Let's begin with a glycine. It sits partway along a helix on our target, among leucines, isoleucines and valines, and because it has no side chain, it leaves a low spot in a greasy surface. The target is the TIR domain-containing protein of the CD-NTase-associated protein 12/Pycsar effector family from Candidatus Pacearchaeota.

Here is its sequence, which may be a single domain: MKLYLAHKASEEDKNELSQEMKRVVGKLDDLGIGWYCTFLDENIREKTRKDYIGNTIETIKGVDGTLAIIKSEEKNEGLLIEVGLIVGMQKKLFLPIRKGVMKGRYVRLLADKIIEFNGIDDLVNKSGGIK

And here is our starting design, an 80-residue minibinder: SYTDAEVARASRRLNRFLRDASRRIKAAGSREAGRALEAQQIIVEAARQNRGNRRRRDVRLDSAFIAMSLAESTMRRLGI

In silico complex, binder last:
């Protein structure tokens, strides 16, 4: 199984985000789950910036699902588009979402599995249920 | 969860918006416009696949709202 990692990247602390994503993908490696993270691949990040929609469509065609990590109430158009694409392609949506975030509906009803977490350590410890 | 009245009203508004937006994006004619139309069709496929399923009607509506967000973002990027 291979998962596309969807997460907010704009206006984030890049060092902290990098460490968080490395920990998440490290856990996926331990679980034998393939992954693709645009943020951790500078070459792909460059191509995606130049043609976001086109490259995202092709990337999502090549995976089995999306791990969409939501840490704040802040709305993110890119994340929404990626979630919409994976759901529209009838692929799996795993939704790690920080406790208390998106108290309304946002993308919660679209998820095949919701993982509520508090902090990156908690998310990593709870990721054993991704399958 | 949405009521039946909320779904009907939102669906009519969203369909009208998406038809108009798709026409404008298609007229732009660029590669980016074409990929945005493809993405829009993929996103709304969930609505088509779940037509008539009451348990999944909220998924259909949420997917349509995502397609609207994509169309708005695309028009903004294309300057239309």
């Amino acid at each position: 199984m291979k998962l596309y990692l969807a997460h907010k990247a704009s206006e984030e602390d890049k060092n902290e985000l990098s460490q968080e994503m490395k920990r998440v993908v490290g856990k996926l490696d331990d679980l034998g789950i393939g992954w693709y993270c645009t943020f951790l691949d500078e070459n792909i990040r460059e191509k995606t910036r130049k043609d976001y929609i086109g490259n995202t469509i092709e990337t999502i065609k090549g995976v089995d699902g999306t791990l969409a990590i939501i840490k704040s109430e802040e709305k993110n158009e890119g994340l929404l588009i990626e979630v919409g694409l994976i759901v529209g392609m009838q692929k799996k949506l795993f939704l790690p979402i920080r406790k208390g975030v998106m108290k309304g509906r946002y993308v919660r009803l679209l998820a095949d599995k919701i993982i509520e977490f508090n902090g990156i350590d908690d998310l990593v410890n709870k990721s054993g249920g991704i399958k | 969860s949405y009521t039946d009245a909320e779904v009907a009203r939102a669906s009519r508004r969203l369909n009208r918006f998406l038809r108009d937006a798709s026409r404008r994006i298609k007229a732009a004619g660029s590669r980016e416009a074409g990929r945005a139309l493809e993405a829009q069709q993929i996103i709304v496929e969930a609505a088509r696949q779940n037509r008539g399923n009451r348990r999944r009607r909220d998924v259909r509506l949420d997917s349509a709202f995502i397609a609207m967000s994509l169309a708005e973002s695309t028009m903004r990027r294309l300057g239309i």

Every structure and outcome I describe is a computed prediction, so experiments might tell a different story.

That glycine is the target's Gly84, and the binder covers the surface around it with its second and third helices. We compare each mutant with the best design so far, which I call the working design. Mutated residues always belong to the binder, and the partners they touch belong to the target.

We start with L70N, in the third helix, where the leucine rests against the target's Ile53 and Ile81. With L70N, the modelled complex seems much more loosely bound. No reliable pose emerges, so we have no new contacts to inspect. Possibly this version of the binder depends on that hydrophobic contact to settle into place.

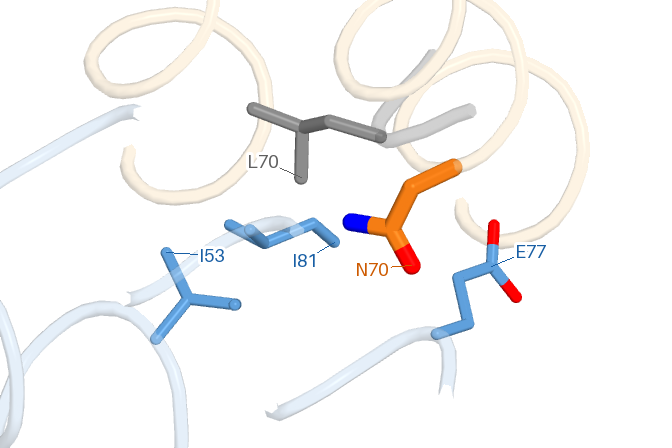
L70N near target Ile53, Glu77 and Ile81, with the old side chain gray, the new one orange and target residues blue. Here and below, any dashes link polar atoms that lie close in one sampled model; some don't hold up in repeat predictions, and the text doesn't count them.

Next is D62E, on the same helix. The aspartate forms a salt bridge with Arg105 and touches Leu110. In summary, D62E is a predicted improvement, and it enters the working design. The glutamate gives up the salt bridge and lies against Tyr106, Leu109 and Leu110. Since the charge is unchanged, the gain probably comes from the reach of one extra methylene.

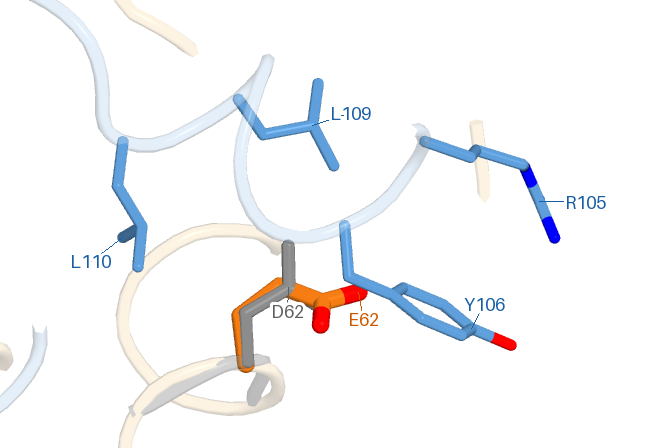
D62E beside target Arg105, Tyr106, Leu109 and Leu110.

Over on the second helix, R35Y replaces an arginine that covers Gly54 and pairs with Glu58. Predicted affinity declines from that of the working design. The tyrosine touches Asp51, Ile53 and Gly54, and the binder's Glu38 no longer sits near the like-charged target Glu58. Apparently these changes don't make up for the lost salt bridge.

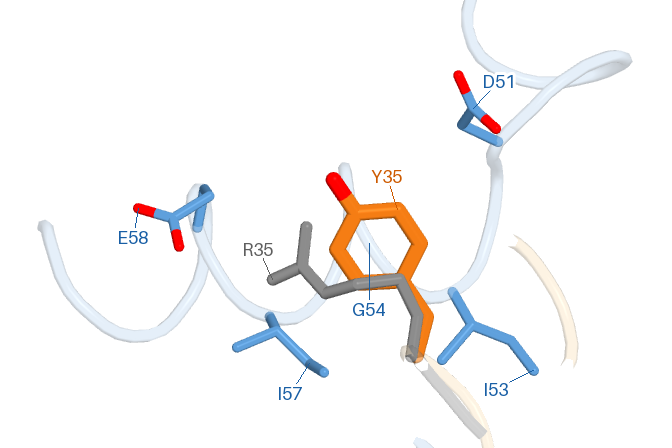
R35Y among target Asp51, Ile53, Gly54 and Glu58.

Now take V59A, which trims a third-helix valine that contacts Leu110. The V59A change is predicted to hurt binding badly. The mutant cannot be placed with confidence, so I can only suggest that the valine's two methyl groups supply packing that this design needs.

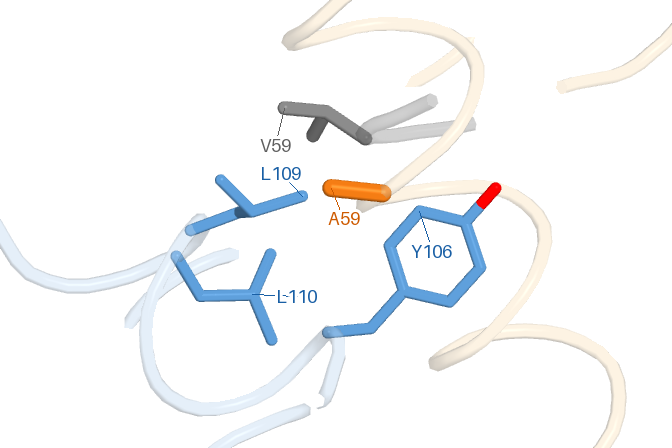
V59A facing target Tyr106, Leu109 and Leu110.

The next mutant combines A39Q in the second helix with I66V in the third. Ala39 touches Ile57, and Ile66 lies over Gly84. This variant is expected to be a far weaker binder than the working design. It docks differently, with Gln39 against Val87 and Leu110, and Val66 against Leu80 and Val107. The glutamine may crowd the original interface, or the valine may underfill it, and we can't separate the two.

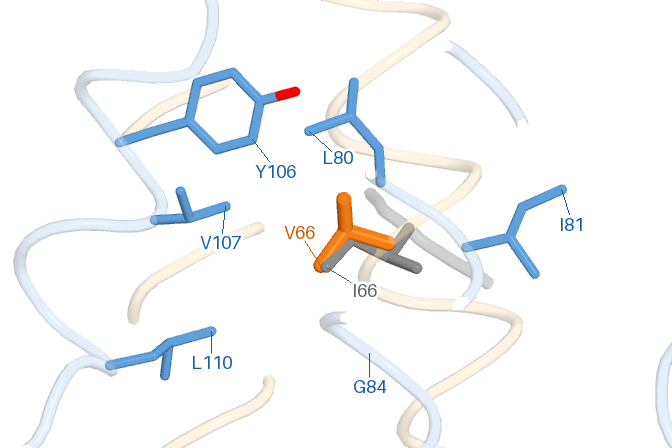
I66V with target Leu80, Gly84 and Val107.

Back at Arg35, with its Gly54 contact and its bridge to Glu58, we try R35W. With this mutation, the computed complex seems far more loosely bound, and it has no dependable pose. Tryptophan cannot form the salt bridge, and its rigid ring may be hard to accommodate in this particular design.

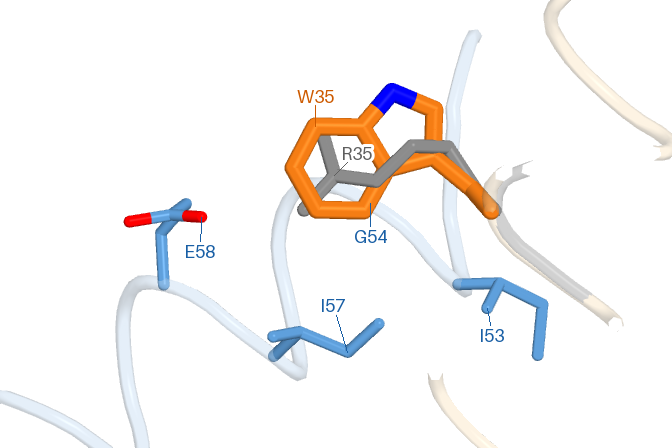
R35W laid onto the earlier design's pose, near target Ile53, Gly54, Ile57 and Glu58.

Suppose we change that same arginine by R35S and add S63I, at a third-helix serine that only grazes Leu110. The predicted verdict on the pair is an improvement, and we carry both forward. Ser35 hydrogen-bonds to Asp51 and touches Ile53, while Ile63 meets Leu110, which the binder's Glu62 lets go. The new hydrogen bond, the added hydrophobic surface or both could be responsible.

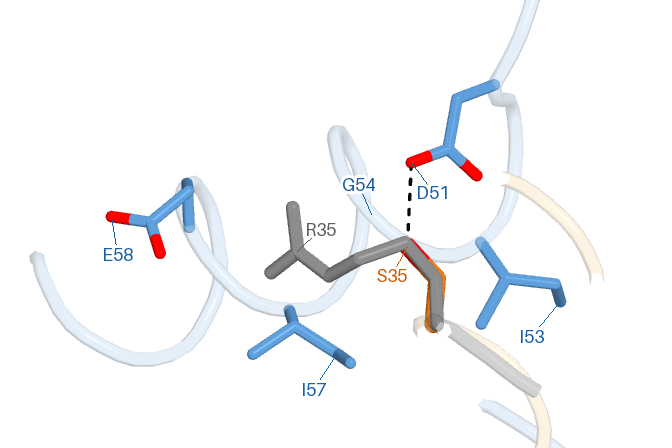
R35S among target Asp51, Ile53, Gly54 and Glu58.

Now S35M comes with R51K. Ser35 has the contacts we just saw, and the binder's Arg51, in a loop, forms a salt bridge with the target's Asp112. Computed affinity falls steeply from that of the working design. The methionine touches only Gly54, the lysine finds no lasting partner, and the binder's Glu38 leaves Ile57. Both positions lose a polar interaction, and either loss might explain the drop.

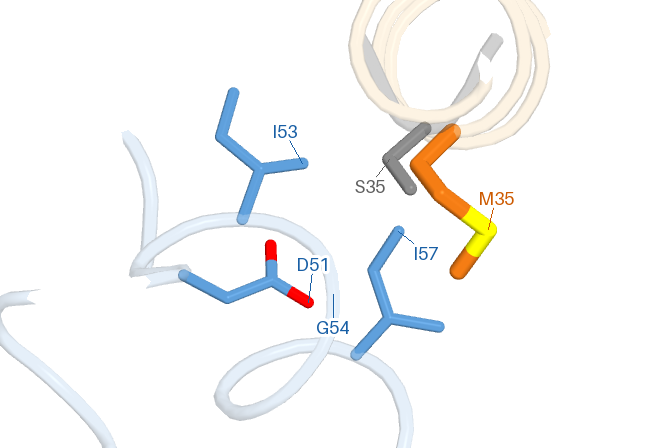
S35M near target Asp51, Ile53, Gly54 and Ile57.

Another pairing is S35W with R77V. It again replaces the serine bonded to Asp51, along with a third-helix arginine that just brushes Tyr52 and Ile53. The double change is predicted to be about neutral for binding, so the working design stays. Trp35 spreads across Ile53, Gly54, Ile57 and Glu58, and Val77 reaches the target's Arg49 and Lys50. Elsewhere, the binder's Asp58 meets Tyr106, while its Glu32 nears the like-charged Asp51. Gains and losses may cancel, but evidently position 35 can hold a large ring in some settings.

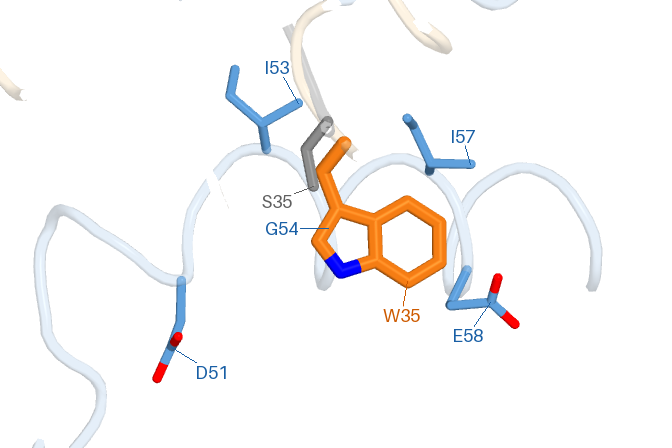
S35W with target Ile53, Gly54, Ile57 and Glu58.

Consider A39I, at a second-helix alanine only lightly in contact with Ile53, Ile57 and Leu85. The A39I variant is modelled as a much weaker binder than the working design. It yields no trustworthy pose. My inference is that the helices approach too closely here for a larger side chain, which would also fit the glutamine mutant.

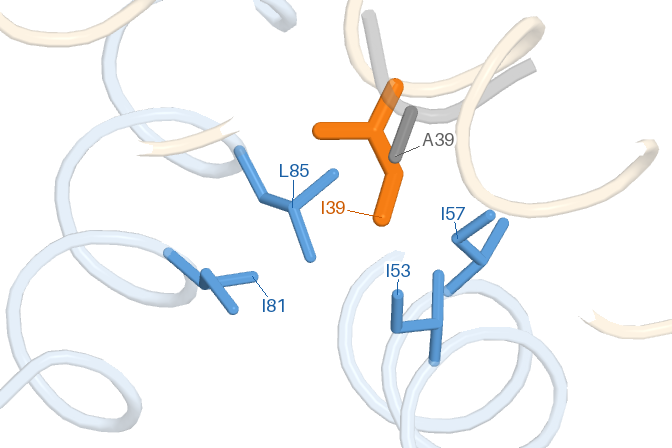
A39I facing target Ile53, Ile57, Ile81 and Leu85.

With L70F we return to the leucine lying on Ile53 and Ile81. Here the predicted complex seems more loosely bound. The phenylalanine keeps only Ile81. The binder's Arg31, Glu32 and Arg54 pick up Asp51, Ile53 and Asp112 respectively, but its Ile43 loses Leu85. The ring may be disturbing the central packing in exchange for less useful contacts at the rim.

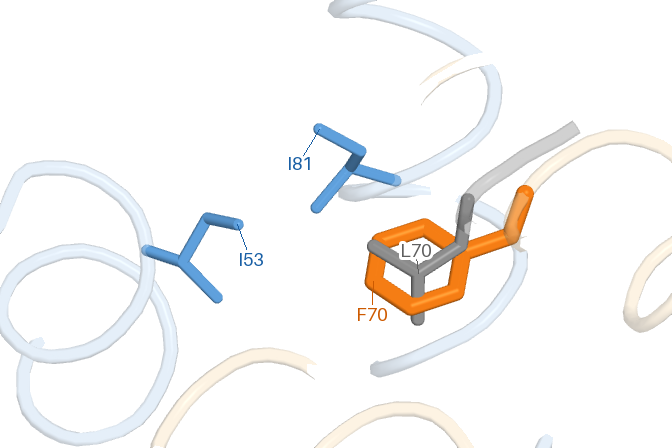
L70F beside target Ile53 and Ile81.

We also try L70N on the current working design, where the leucine has those same partners. In summary, L70N is now a predicted improvement, and we keep it. The binder shifts, leaving Asn70 against Ile81. Its Ala39 gains Leu85, its Arg55 gains Leu109, and its Ala46 moves from Val87 to Gly88. Meanwhile, its Ile63 leaves Leu110 and its Arg76 loses a salt bridge to Glu77. The same mutation was very costly in the starting design, so presumably D62E, R35S and S63I, in some combination, make this new seating possible.

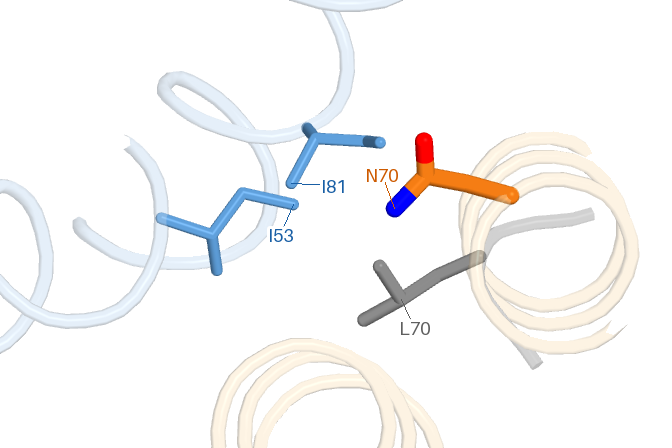
L70N near target Ile53 and Ile81, with the old binder laid onto the new pose.

Next, R60L replaces a third-helix arginine that leans on Val87. Predicted affinity improves over that of the working design, and the mutation is carried forward. The leucine keeps Val87 and adds Leu110. The binder's Arg31 also forms a salt bridge with Asp51, while its Ala46 leaves Gly88. Leucine likely suits this greasy patch because it packs without bringing a charge along.

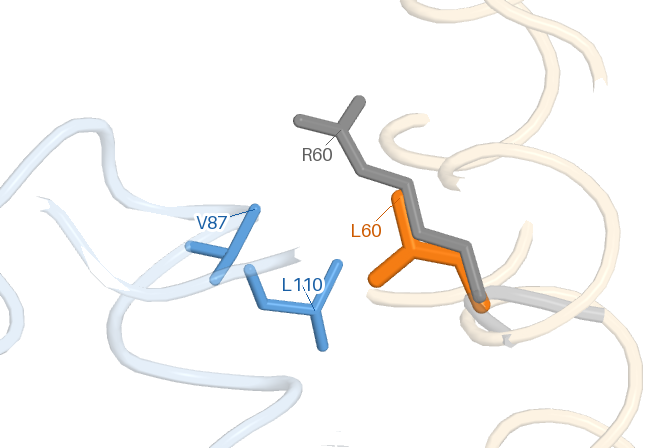
R60L facing target Val87 and Leu110.

Now we pair R31K, at that second-helix bridge to Asp51, with N70V, at the asparagine on Ile81. The combined change is expected to be roughly neutral for binding, and we don't adopt it. The lysine hardly reaches Asp51, while the valine holds on to Ile81. The binder's Ala67 gains Ile81 too, and its Ala39 loses Leu85. Extra hydrophobic contact may offset the lost bridge, or neither may matter much.

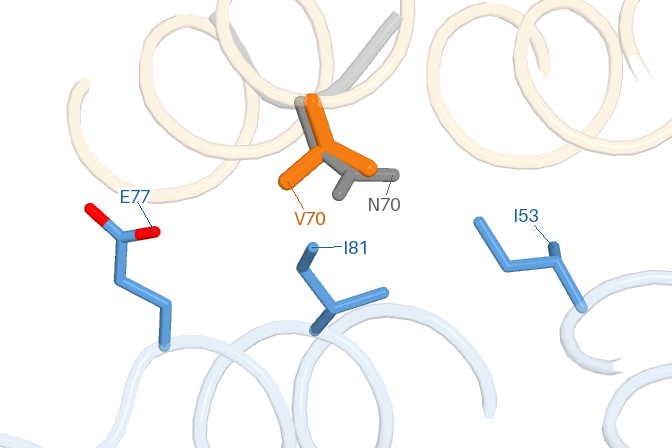
N70V near target Ile53, Glu77 and Ile81.

I63L changes the branching of a side chain that now sits over Gly84. The I63L variant is predicted to bind about as well as the working design, so the isoleucine stays. The leucine contacts Leu80 instead, and the binder's Ile43 loses Ile81. This stretch of the target seems to accept either hydrophobic shape.

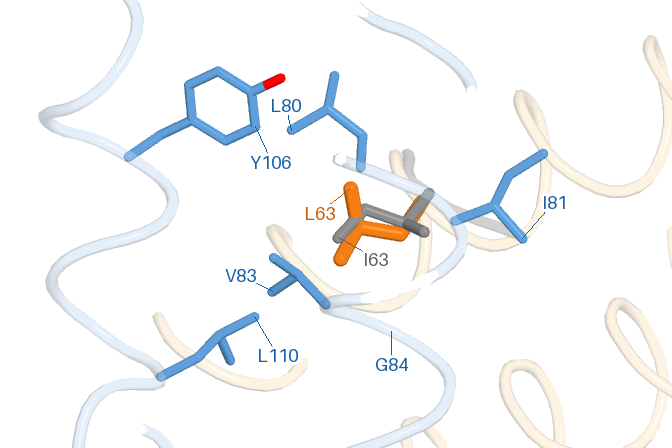
I63L among target Leu80, Ile81 and Gly84.

Let's revisit V59A, with the valine now touching Tyr106, Leu109 and Leu110. With V59A, the modelled complex seems about as tightly bound, and we retain the valine. The alanine keeps Tyr106 and Leu110, and the binder's Ile63 picks up Tyr106. Perhaps Leu60 and Ile63, both absent when we first made this mutation, now share the valine's load.

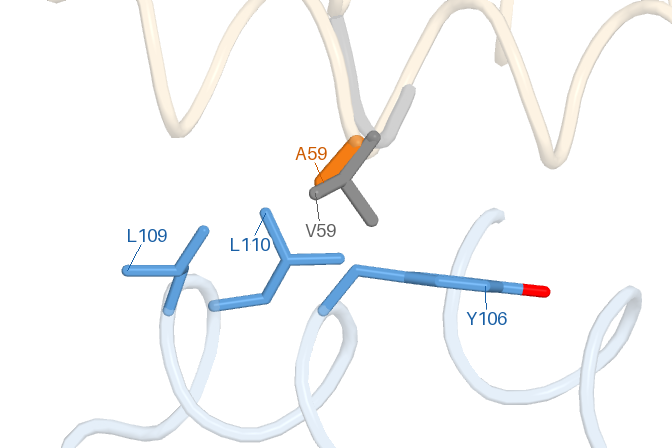
V59A beside target Tyr106, Leu109 and Leu110.

Then V59L and I63K together change that same valine and the isoleucine over Gly84. The predicted verdict is a large setback. Leu59 keeps all the valine's partners, and Lys63 lies against Leu80. I suspect the cost of placing a charge on a hydrophobic surface, but neither mutation is tested alone, and the bulkier leucine could contribute.

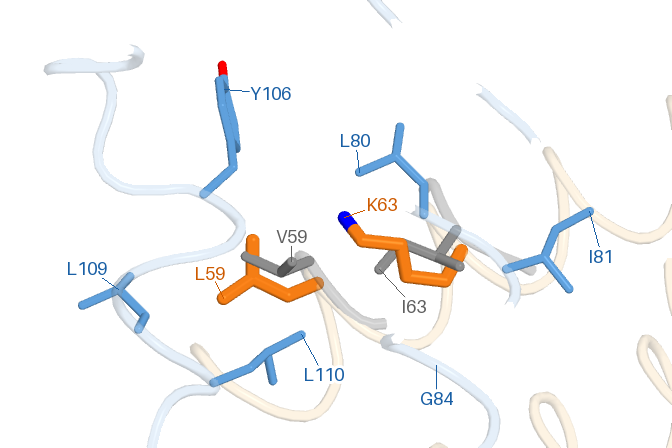
V59L and I63K with target Leu80, Gly84, Tyr106, Leu109 and Leu110.

Q49S shortens a second-helix glutamine that only skims Gln90, in a target loop. Computed affinity shows no real departure from that of the working design, which we leave as it is. The serine makes no persistent contact, suggesting that this edge contributes little.

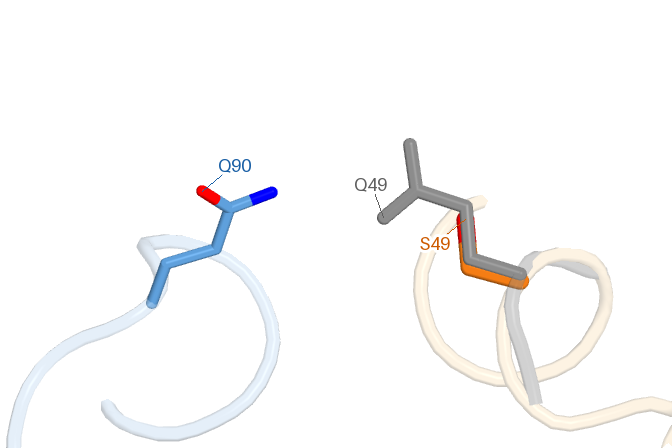
Q49S near target Gln90.

So the best design overall carries R35S, R60L, D62E, S63I and L70N. It is predicted to bind far better than the start, with a confidently modelled interface.

Here is its sequence: SYTDAEVARASRRLNRFLRDASRRIKAAGSREAGSALEAQQIIVEAARQNRGNRRRRDVLLEIAFIAMSNAESTMRRLGI

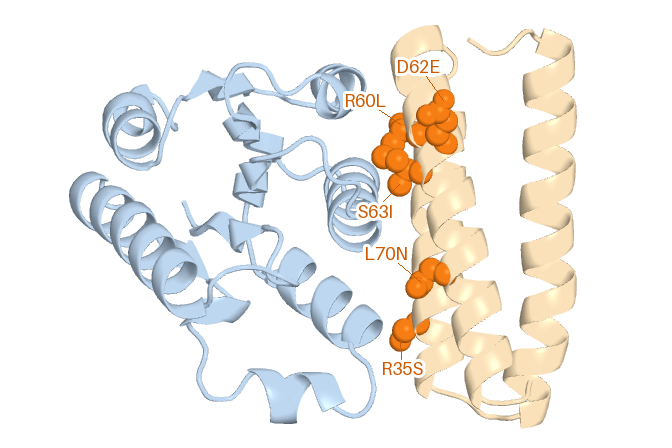
The whole final complex, with the target pale blue, the binder pale orange and side chains that differ from the start as orange spheres.

What does this target want from a binder? The predictions favor a hydrophobic face over the target helix running from Leu80 to Met89, supplied here by the binder's Ile42, Ile43, Ile63 and Ile66, with a small alanine at 39. Leucine also serves at 63. Beside that, they favor valine at 59 and leucine at 60, which together cover the target's Val87, Tyr106, Leu109 and Leu110. The binder's Arg55 and Arg56 flank this patch, the latter hydrogen-bonding to the backbone of Leu109. Glutamate is preferred to aspartate at 62, although its early contacts don't persist in the final interface.

Near the target's Asp51, the favored design is polar, with a salt bridge from Arg31 and a hydrogen bond from Ser35. At binder position 70, phenylalanine is disfavored, while the choice between leucine and asparagine depends on the rest of the design. The predictions argue against bulk at 39 and, less certainly, against a charge at 63. They also counsel caution with aromatic rings at 35 and alanine at 59, which are tolerated only alongside other mutations.